# Shaping a nanobody against an Acetobacter ABM domain

The site on this ABM domain-containing protein from Acetobacter posed a mixed chemical problem. Its helices placed greasy side chains among charged ones, while a neighbouring loop and strand exposed backbone groups. A binder had to cover the nonpolar surface without stranding the polar atoms.

Target sequence: MSKIEVVAIVKVKPGKEAEAAAAMKACVEPSRAESTNHGYTPHRDLDNPDTLIFIERWDSREALQAHMETPHFRKMAAILEPLLAAPLSVHILQPL

Starting nanobody: QVQLQESGGGLVMTGGSLRLSCAVSGRTSDIYTFAWFRQAPGKEREFVSGMNVDSGRTYSADSVKDRFTISRDKTKNTVYLQMNSLKPEDTAVYYCAAWVVPISLIVIEDWLYKYWGQGTQVTVSS

Predicted complex (target, then binder):
């Protein structure tokens, strides 16, 4: 099965971007250590400071779902949840 | 396993109200998020409103914000969608869905939700 690329959009409440970014950065190394991961990098939207974005690469949808059950993801999610201004948006992508 | 059953759909005039119910049974302790989705004819299924079970925090899509409210009665194991100020564009089959991944986040993507009801039709007429 071909690998997938993922864009996860994290919109936070005004003034919460630094706290959210810290939680997202803490999740990077454990996520990259997962054998199914091939890229995992948080970004800031330069034009929208309250928008943070993960750009990720995984073996499959199943790998992404398993990632979301890991302790490091659950820790990040618990920190992020009260900081969010909107639900998460997760896009599963293939190169054209 | 979790079972979801929607009810309360029907025909209503523009400007009217409906309350949809989603009866939840089975292993409800596994559920972290409830959400309502809808699908109009010829369109993709879209997120309407969702609730985080632990925090009680809710989100609604911009198109229904201030008109639709998700709520839950834990004693009846029932999730509701109160729909006010209904418009013809709200005509759709409405689905109740549940996410069982052990995190407390609401997501708008339908493919992440494991359990689905069969849907209930809402028709808003002029």
């Amino acid at each position: 099965m071909s690998k997938i690329e993922v864009v996860a959009i994290v919109k936070v409440k005004p003034g919460k971007e630094a706290e959210a970014a810290a939680a997202m950065k803490a999740c990077v190394e454990p996520s990259r250590a997962e054998s199914t991961n091939h890229g995992y990098t948080p970004h800031r939207d330069l034009d929208n400071p309250d928008t943070l974005i993960f750009i990720e690469r995984w073996d499959s949808r199943e790998a992404l779902q398993a990632h979301m059950e890991t302790p490091h993801f659950r820790k990040m999610a618990a920190i992020l949840e009260p900081l969010l201004a909107a639900p998460l948006s997760v896009h599963i992508l293939q190169p054209l | 396993q979790v079972q979801l059953q929607e009810s309360g759909g029907g025909l209503v005039m523009t400007g009217g109200s409906l309350r949809l119910s989603c009866a939840v049974s089975g292993r409800t302790s596994d559920i972290y998020t409830f959400a309502w989705f809808r699908q109009a004819p010829g369109k993709e299924r879209e997120f309407v409103s969702g609730m985080n079970v632990d925090s009680g925090r809710t989100y609604s899509a911009d198109s229904v914000k201030d008109r639709f409210t998700i709520s839950r009665d834990k004693t009846k194991n029932t999730v509701y969608l109160q729909m006010n100020s209904l418009k013809p564009e709200d005509t759709a089959v409405y689905y109740c869905a549940a996410w069982v991944v052990p995190i407390s986040l609401i997501v708008i993507e339908d493919w992440l939700y494991k359990y689905w009801g069969q849907g209930t039709q809402v028709t808003v007429s002029s």

All structures and outcomes here were computed, not measured. Numbering runs sequentially along each chain, without an antibody scheme. Mutations were always in the binder, and the residues they touched were the target's. Each candidate was made from, and compared with, the best design so far, called the parent.

## 1. Leu105Val + Ile108Pro

In CDR3, Leu105 touched the target's Ala77, Glu81 and Leu88. Ile108 lay against Pro87 and Ser89 and shared a backbone hydrogen bond with Leu88. The prediction: probably a worse binder. No reliable pose emerged. Proline lacks a backbone NH and may have disrupted the pairing, though the shorter valine could also have contributed.

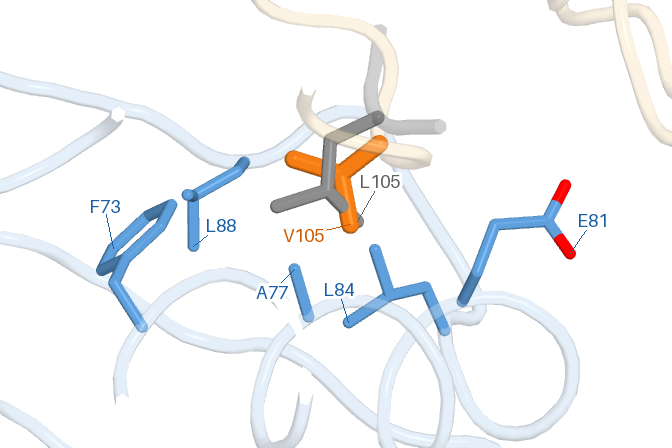
Leu105Val near Phe73, Ala77 and Leu88, with the old side chain gray, the new one orange and target residues blue. These views use one predicted model apiece and draw its polar contacts as dashes; the text goes by what most predictions agree on, which may be fewer bonds.

## 2. Ile108Tyr

Ile108, on Pro87 and Ser89, now changed alone. The modelled interface was plausibly more stable, and this candidate became the parent. Tyrosine kept the same partners and the backbone bond, so perhaps its flat ring simply covered them better.

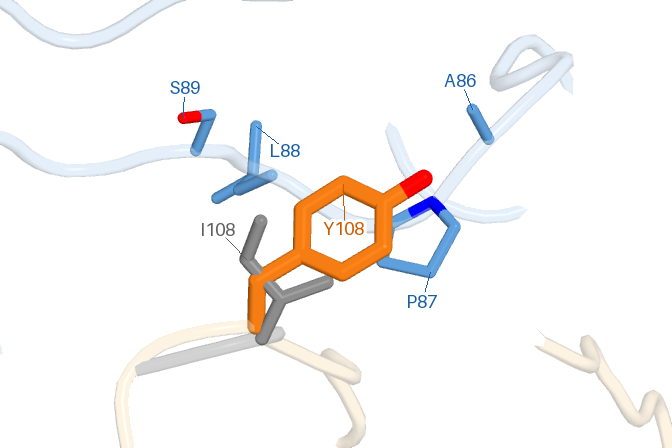
Ile108Tyr beside the target's Pro87, Leu88 and Ser89.

## 3. Tyr59Phe

Tyr59, in CDR2, hydrogen-bonded to the Leu84 backbone and rested on Ala85, Ala86 and Pro87. With phenylalanine in place, the binder was predicted to underperform the parent. Only the Pro87 contact survived, suggesting that the hydroxyl had helped seat the ring along this loop.

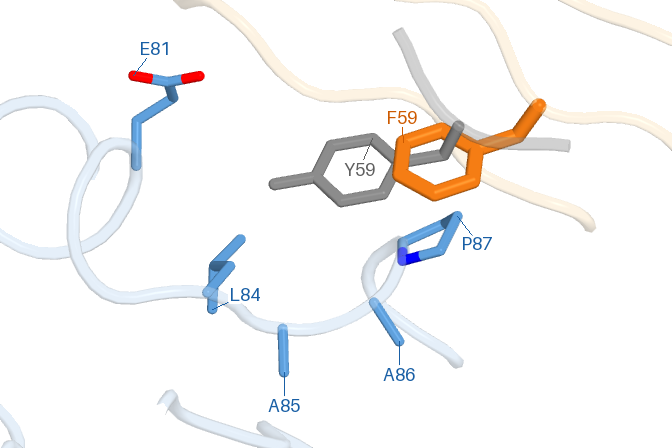
Tyr59Phe beside the target's Leu84, Ala85, Ala86 and Pro87.

## 4. Thr33Gln

Thr33, in CDR1, had no lasting contact with the target. The computed verdict: probably a worse binder. Glutamine made none either, and although the binder's Ser104 and Leu105 gained contacts, these did not explain the decline.

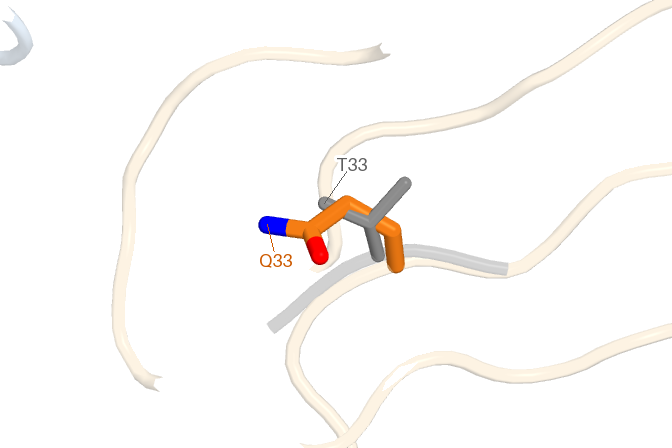
Thr33Gln, with no target residue close enough to draw.

## 5. Pro102Arg

Pro102, in CDR3, sat against Arg74. The predicted interface was plausibly far less stable. The pose shifted, the new arginine only grazed Ala77, and the binder's Arg57 lost its salt bridge to Glu81. Lost loop rigidity and repulsion from Arg74 were both possible causes.

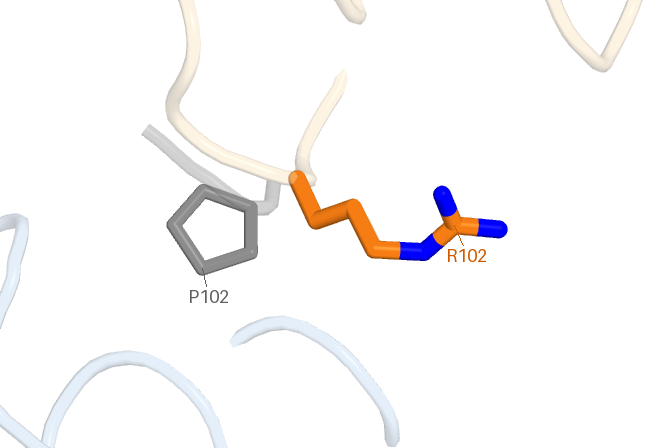
Pro102Arg, with the old binder laid onto the new pose.

## 6. Ile103Thr + Ile106Val + Val107Ala + Glu109Asn

Ile103 touched Phe73, Arg74 and Ala77. Ile106 touched Pro87 and paired with the Leu88 backbone, Val107 rested on Leu88, and Glu109 hydrogen-bonded to Ser89 and the Val90 backbone. With all four mutations, the binder was predicted to outperform the parent, and replaced it.

Thr103 only brushed Phe73 and Ala77, Val106 and Ala107 kept their predecessors' contacts, and Asn109 held Val90 but released Ser89. The binder's Tyr59 lost its bond to Leu84, so that bond seemed dispensable here. Smaller side chains may have let CDR3 settle more comfortably, but no single mutation could take the credit.

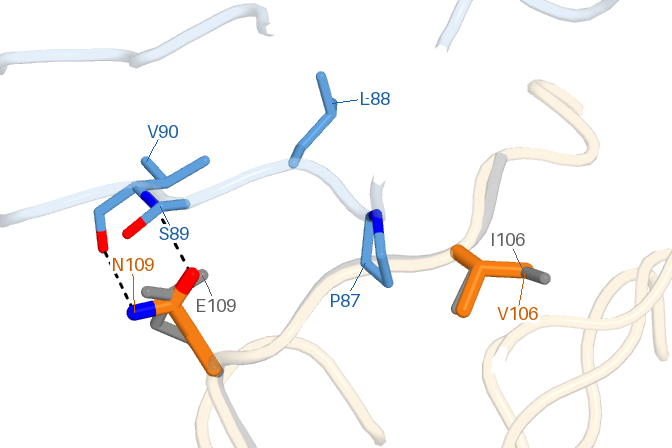
Glu109Asn and Ile106Val along the target's Pro87, Leu88, Ser89 and Val90.

## 7. Thr103Val

Thr103 lightly touched Phe73 and Ala77. The prediction: probably a much worse binder. Valine found no stable contact, and the binder moved, taking its framework Phe47 off Pro87. Valine resembles threonine in shape, so the hydroxyl may have mattered in this loop, although it had shown no hydrogen bond to the target.

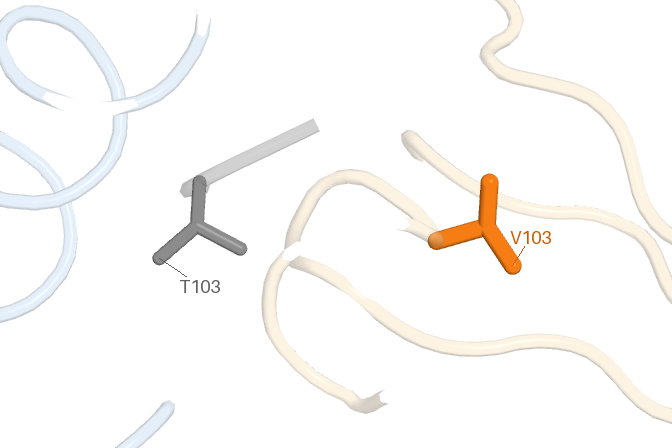
Thr103Val, with the old binder laid onto the new pose.

## 8. Asn52Asp + Tyr59Ile + Thr103Ile + Tyr108Thr

Asn52, in CDR2, hydrogen-bonded to Glu81, and Tyr59 covered Ala86 and Pro87. Thr103 brushed Phe73 and Ala77, while Tyr108 lay along Pro87 to Ser89. The modelled interface was plausibly less stable. In a shifted pose, Ile59 kept only Pro87, and Ile103 and Thr108 had no steady partners. Asp52 put a negative charge near Glu81, one of several likely costs.

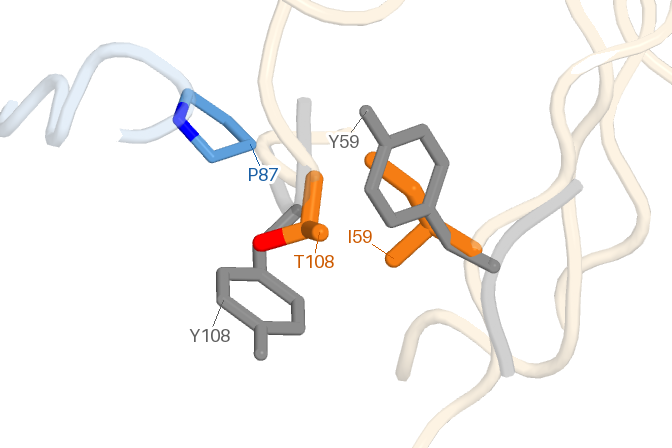
Tyr59Ile and Tyr108Thr near the target's Pro87, with the old binder laid onto the new pose.

## 9. Thr33Gln

Thr33 still made no steady target contact in the current parent. With glutamine there, the binder was predicted to underperform by a wide margin. Gln33 also stayed off the target, but the binder's Arg57 lost its salt bridge to Glu81, hinting at an indirect effect on the loops.

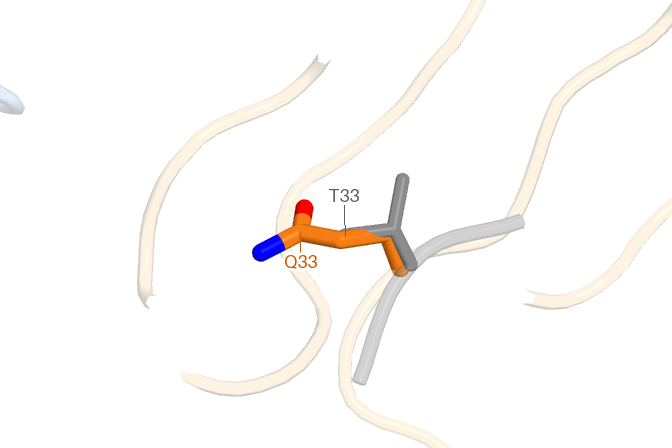
Thr33Gln, with no target residue near enough to show.

## 10. Thr103Trp + Leu105Arg + Val106Tyr + Ala107Ile

Thr103 grazed the helix bearing Phe73, and Leu105 nestled among Phe73, Ala77, Glu81 and Leu88. Val106 and Ala107 lay on Pro87 and Leu88, respectively. The computed verdict: probably a far worse binder. No trustworthy pose was found. Enlarging all four side chains probably overcrowded the site.

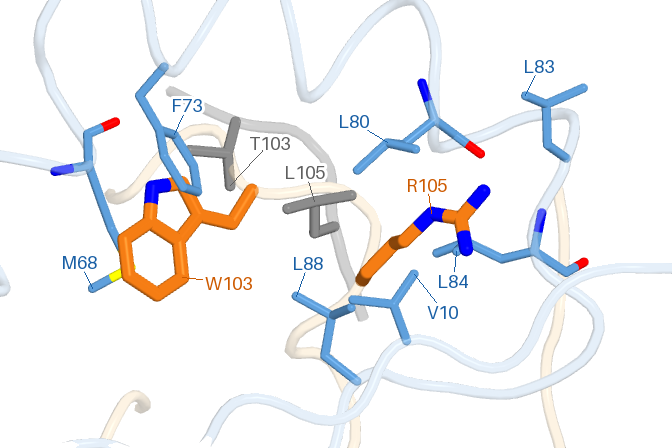
Leu105Arg and Thr103Trp laid onto the earlier pose, near the target's Met68, Phe73, Leu80 and Leu88.

## 11. Thr103Phe + Leu105Ile

Thr103 and Leu105 both met Phe73 and Ala77, with the leucine also reaching Glu81 and Leu88. The predicted interface was plausibly much less stable. The binder repositioned, Phe103 landed on Pro87, and Ile105 lost Glu81. The ring may not have fitted threonine's place, though the isoleucine could share the blame.

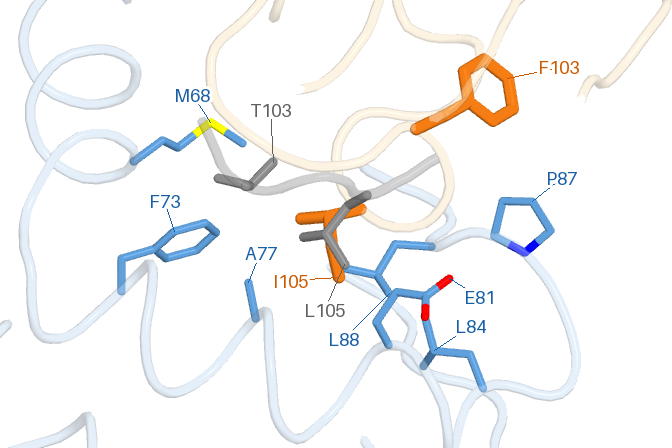
Leu105Ile and Thr103Phe with the target's Phe73, Ala77, Pro87 and Leu88.

## 12. Val106Phe

Val106 touched Pro87 and hydrogen-bonded to Leu88, backbone to backbone. With phenylalanine in place, the binder was expected to fall far short of the parent. Both contacts persisted, leaving the loss unexplained. Valine and the original isoleucine branch at the beta carbon, which may have favoured the extended backbone needed for pairing.

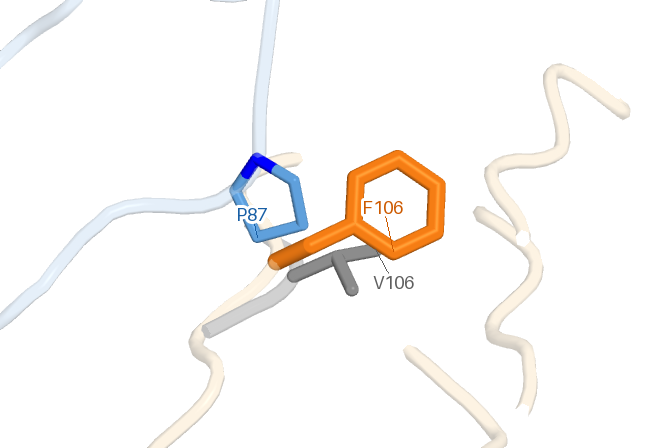
Val106Phe beside the target's Pro87.

## 13. Tyr59Arg + Thr103His + Leu105Ile + Ala107Pro

Tyr59 covered Ala86 and Pro87, Thr103 and Leu105 faced Phe73 and Ala77, and Ala107 touched Leu88. The prediction: probably a much worse binder. There was no dependable pose to inspect. Proline might have distorted the paired backbone, but any of the four could have contributed.

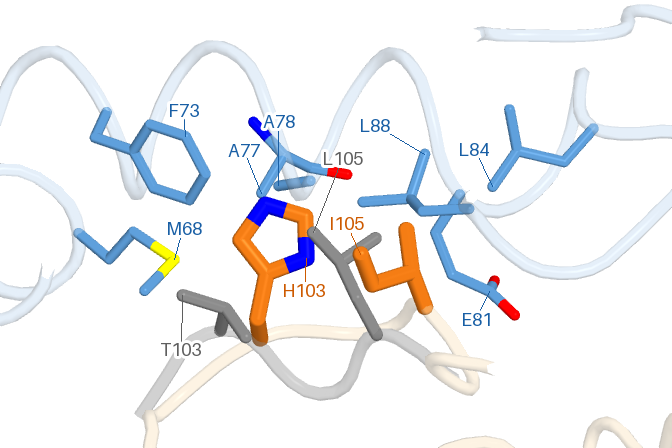
Leu105Ile and Thr103His laid onto the earlier pose, near the target's Phe73, Ala77, Glu81 and Leu88.

## 14. Val101Asp + Ala107Tyr

Val101, in CDR3, rested on Met68, and Ala107 on Leu88. The modelled interface was plausibly far less stable, and no convincing pose formed. A carboxylate against methionine and a large ring in alanine's space were both possible liabilities.

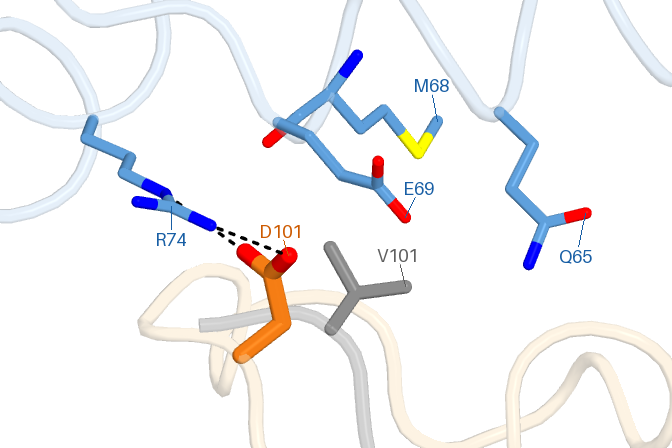
Val101Asp near the target's Gln65, Met68, Glu69 and Arg74.

## 15. Asn52Phe + Val106Leu

Asn52 hydrogen-bonded to Glu81, while Val106 lay on Pro87 and paired with Leu88. With these mutations, the binder was predicted to underperform the parent badly. Phe52 pressed against Glu81 without bonding to it, and Leu106 kept valine's contacts. Losing a polar partner for the glutamate, or beta branching at 106, could have been responsible.

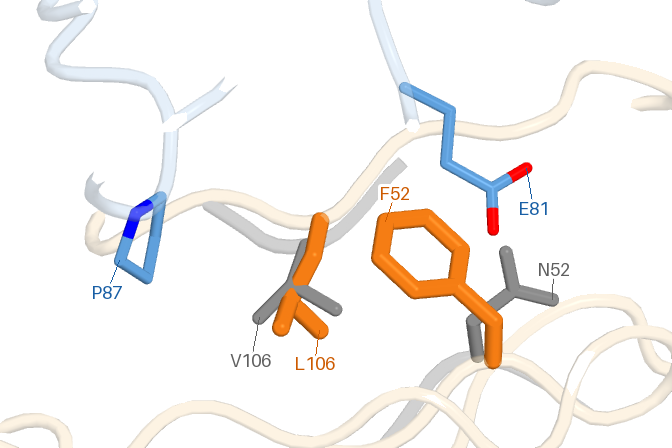
Val106Leu and Asn52Phe with the target's Glu81 and Pro87.

## 16. Ile31Thr + Ser104Gly

Ile31, in CDR1, had no steady target contact, and Ser104, in CDR3, only skimmed Glu81. The computed verdict: probably a far better binder, which became the parent. Neither new residue added a contact, but the binder's Thr103 settled onto Ala77, while its Arg57 gave up hydrogen bonds to the target backbone. Glycine may have eased the CDR3 turn, though its effect was not separated from that of Thr31.

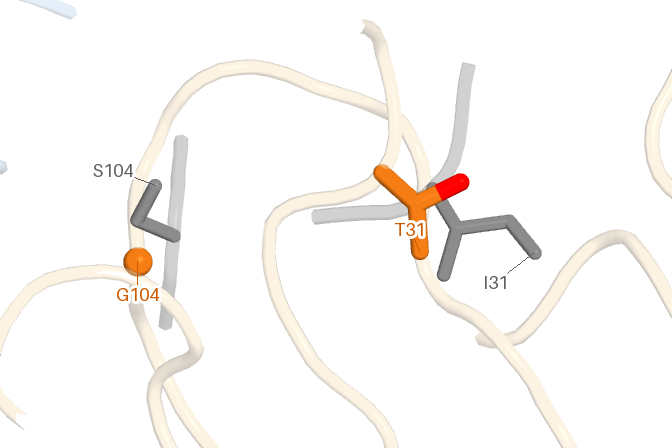
Ser104Gly and Ile31Thr, with no target residue close enough to draw.

## 17. Trp111Ile

Trp111, in CDR3, spanned Leu64, Val90 and Ile92. The predicted interface was plausibly much less stable. Isoleucine reached only Ile92, suggesting that this hydrophobic patch needed the breadth of the indole ring.

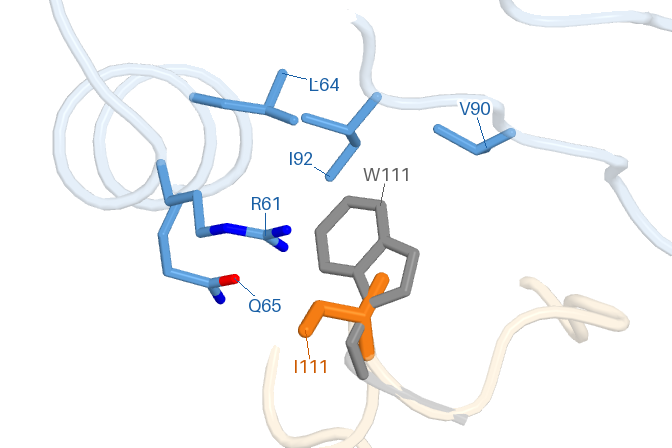
Trp111Ile near the target's Leu64, Val90 and Ile92.

## 18. Leu105Arg + Ala107Tyr

Leu105 touched Phe73, Ala77, Glu81 and Leu88, and Ala107 touched Leu88. With both replaced, the binder was predicted to trail the parent by far. Tyr107 additionally reached Met68 and Val90, but Arg105 lost Glu81, and the binder's Arg57 lost its salt bridge. The extra contacts probably could not offset crowding or a charge in greasy surroundings.

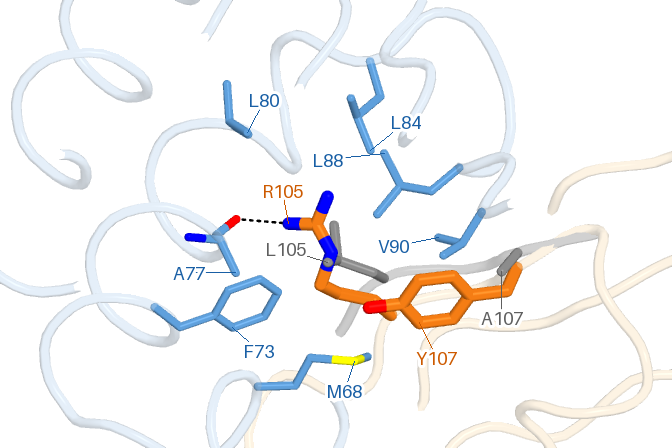
Leu105Arg and Ala107Tyr among the target's Met68, Phe73, Leu88 and Val90.

## What this target wanted

Candidate 16 was the best overall, with a confidently modelled interface and binding predicted to be far better than at the start. It carried Ile31Thr + Ile103Thr + Ser104Gly + Ile106Val + Val107Ala + Ile108Tyr + Glu109Asn.

Final design: QVQLQESGGGLVMTGGSLRLSCAVSGRTSDTYTFAWFRQAPGKEREFVSGMNVDSGRTYSADSVKDRFTISRDKTKNTVYLQMNSLKPEDTAVYYCAAWVVPTGLVAYNDWLYKYWGQGTQVTVSS

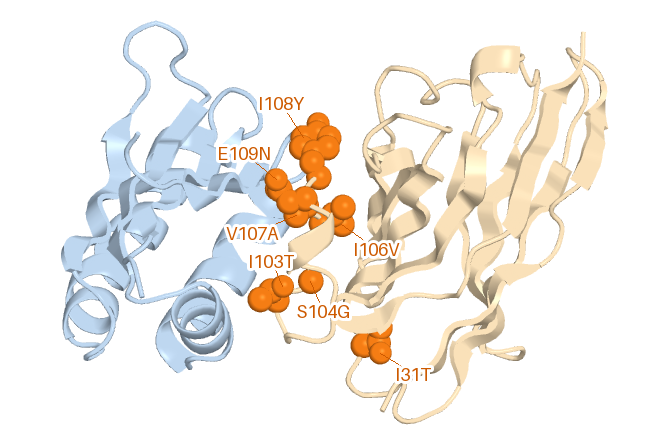
The final complex, with the target pale blue, the binder pale orange and the changed side chains as orange spheres.

The predictions favoured a CDR3 that paired with the backbone of the target's Leu88 and Val90, using beta-branched Val106, aromatic Tyr108 and Asn109, with small Ala107 between them. Nonpolar binder residues covered the greasy patches: Leu105 on Phe73, Ala77 and Leu88, broad Trp111 on Leu64, Val90 and Ile92, and Val101 and Leu112 on Met68. The binder's Tyr59 and Phe47 covered Pro87, while Asn52 and Arg57 gave the target's Glu81 polar partners. The best turn combined rigid Pro102, small polar Thr103 and Gly104.

The predictions disfavoured glutamine at binder position 33, phenylalanine at 59 or 106, arginine at 102, valine at 103 and isoleucine at 111. Less certainly, since these mutations came in groups, they argued against proline in the paired segment, bulk at 107, charge at 101 or 105, and an acid facing the target's Glu81.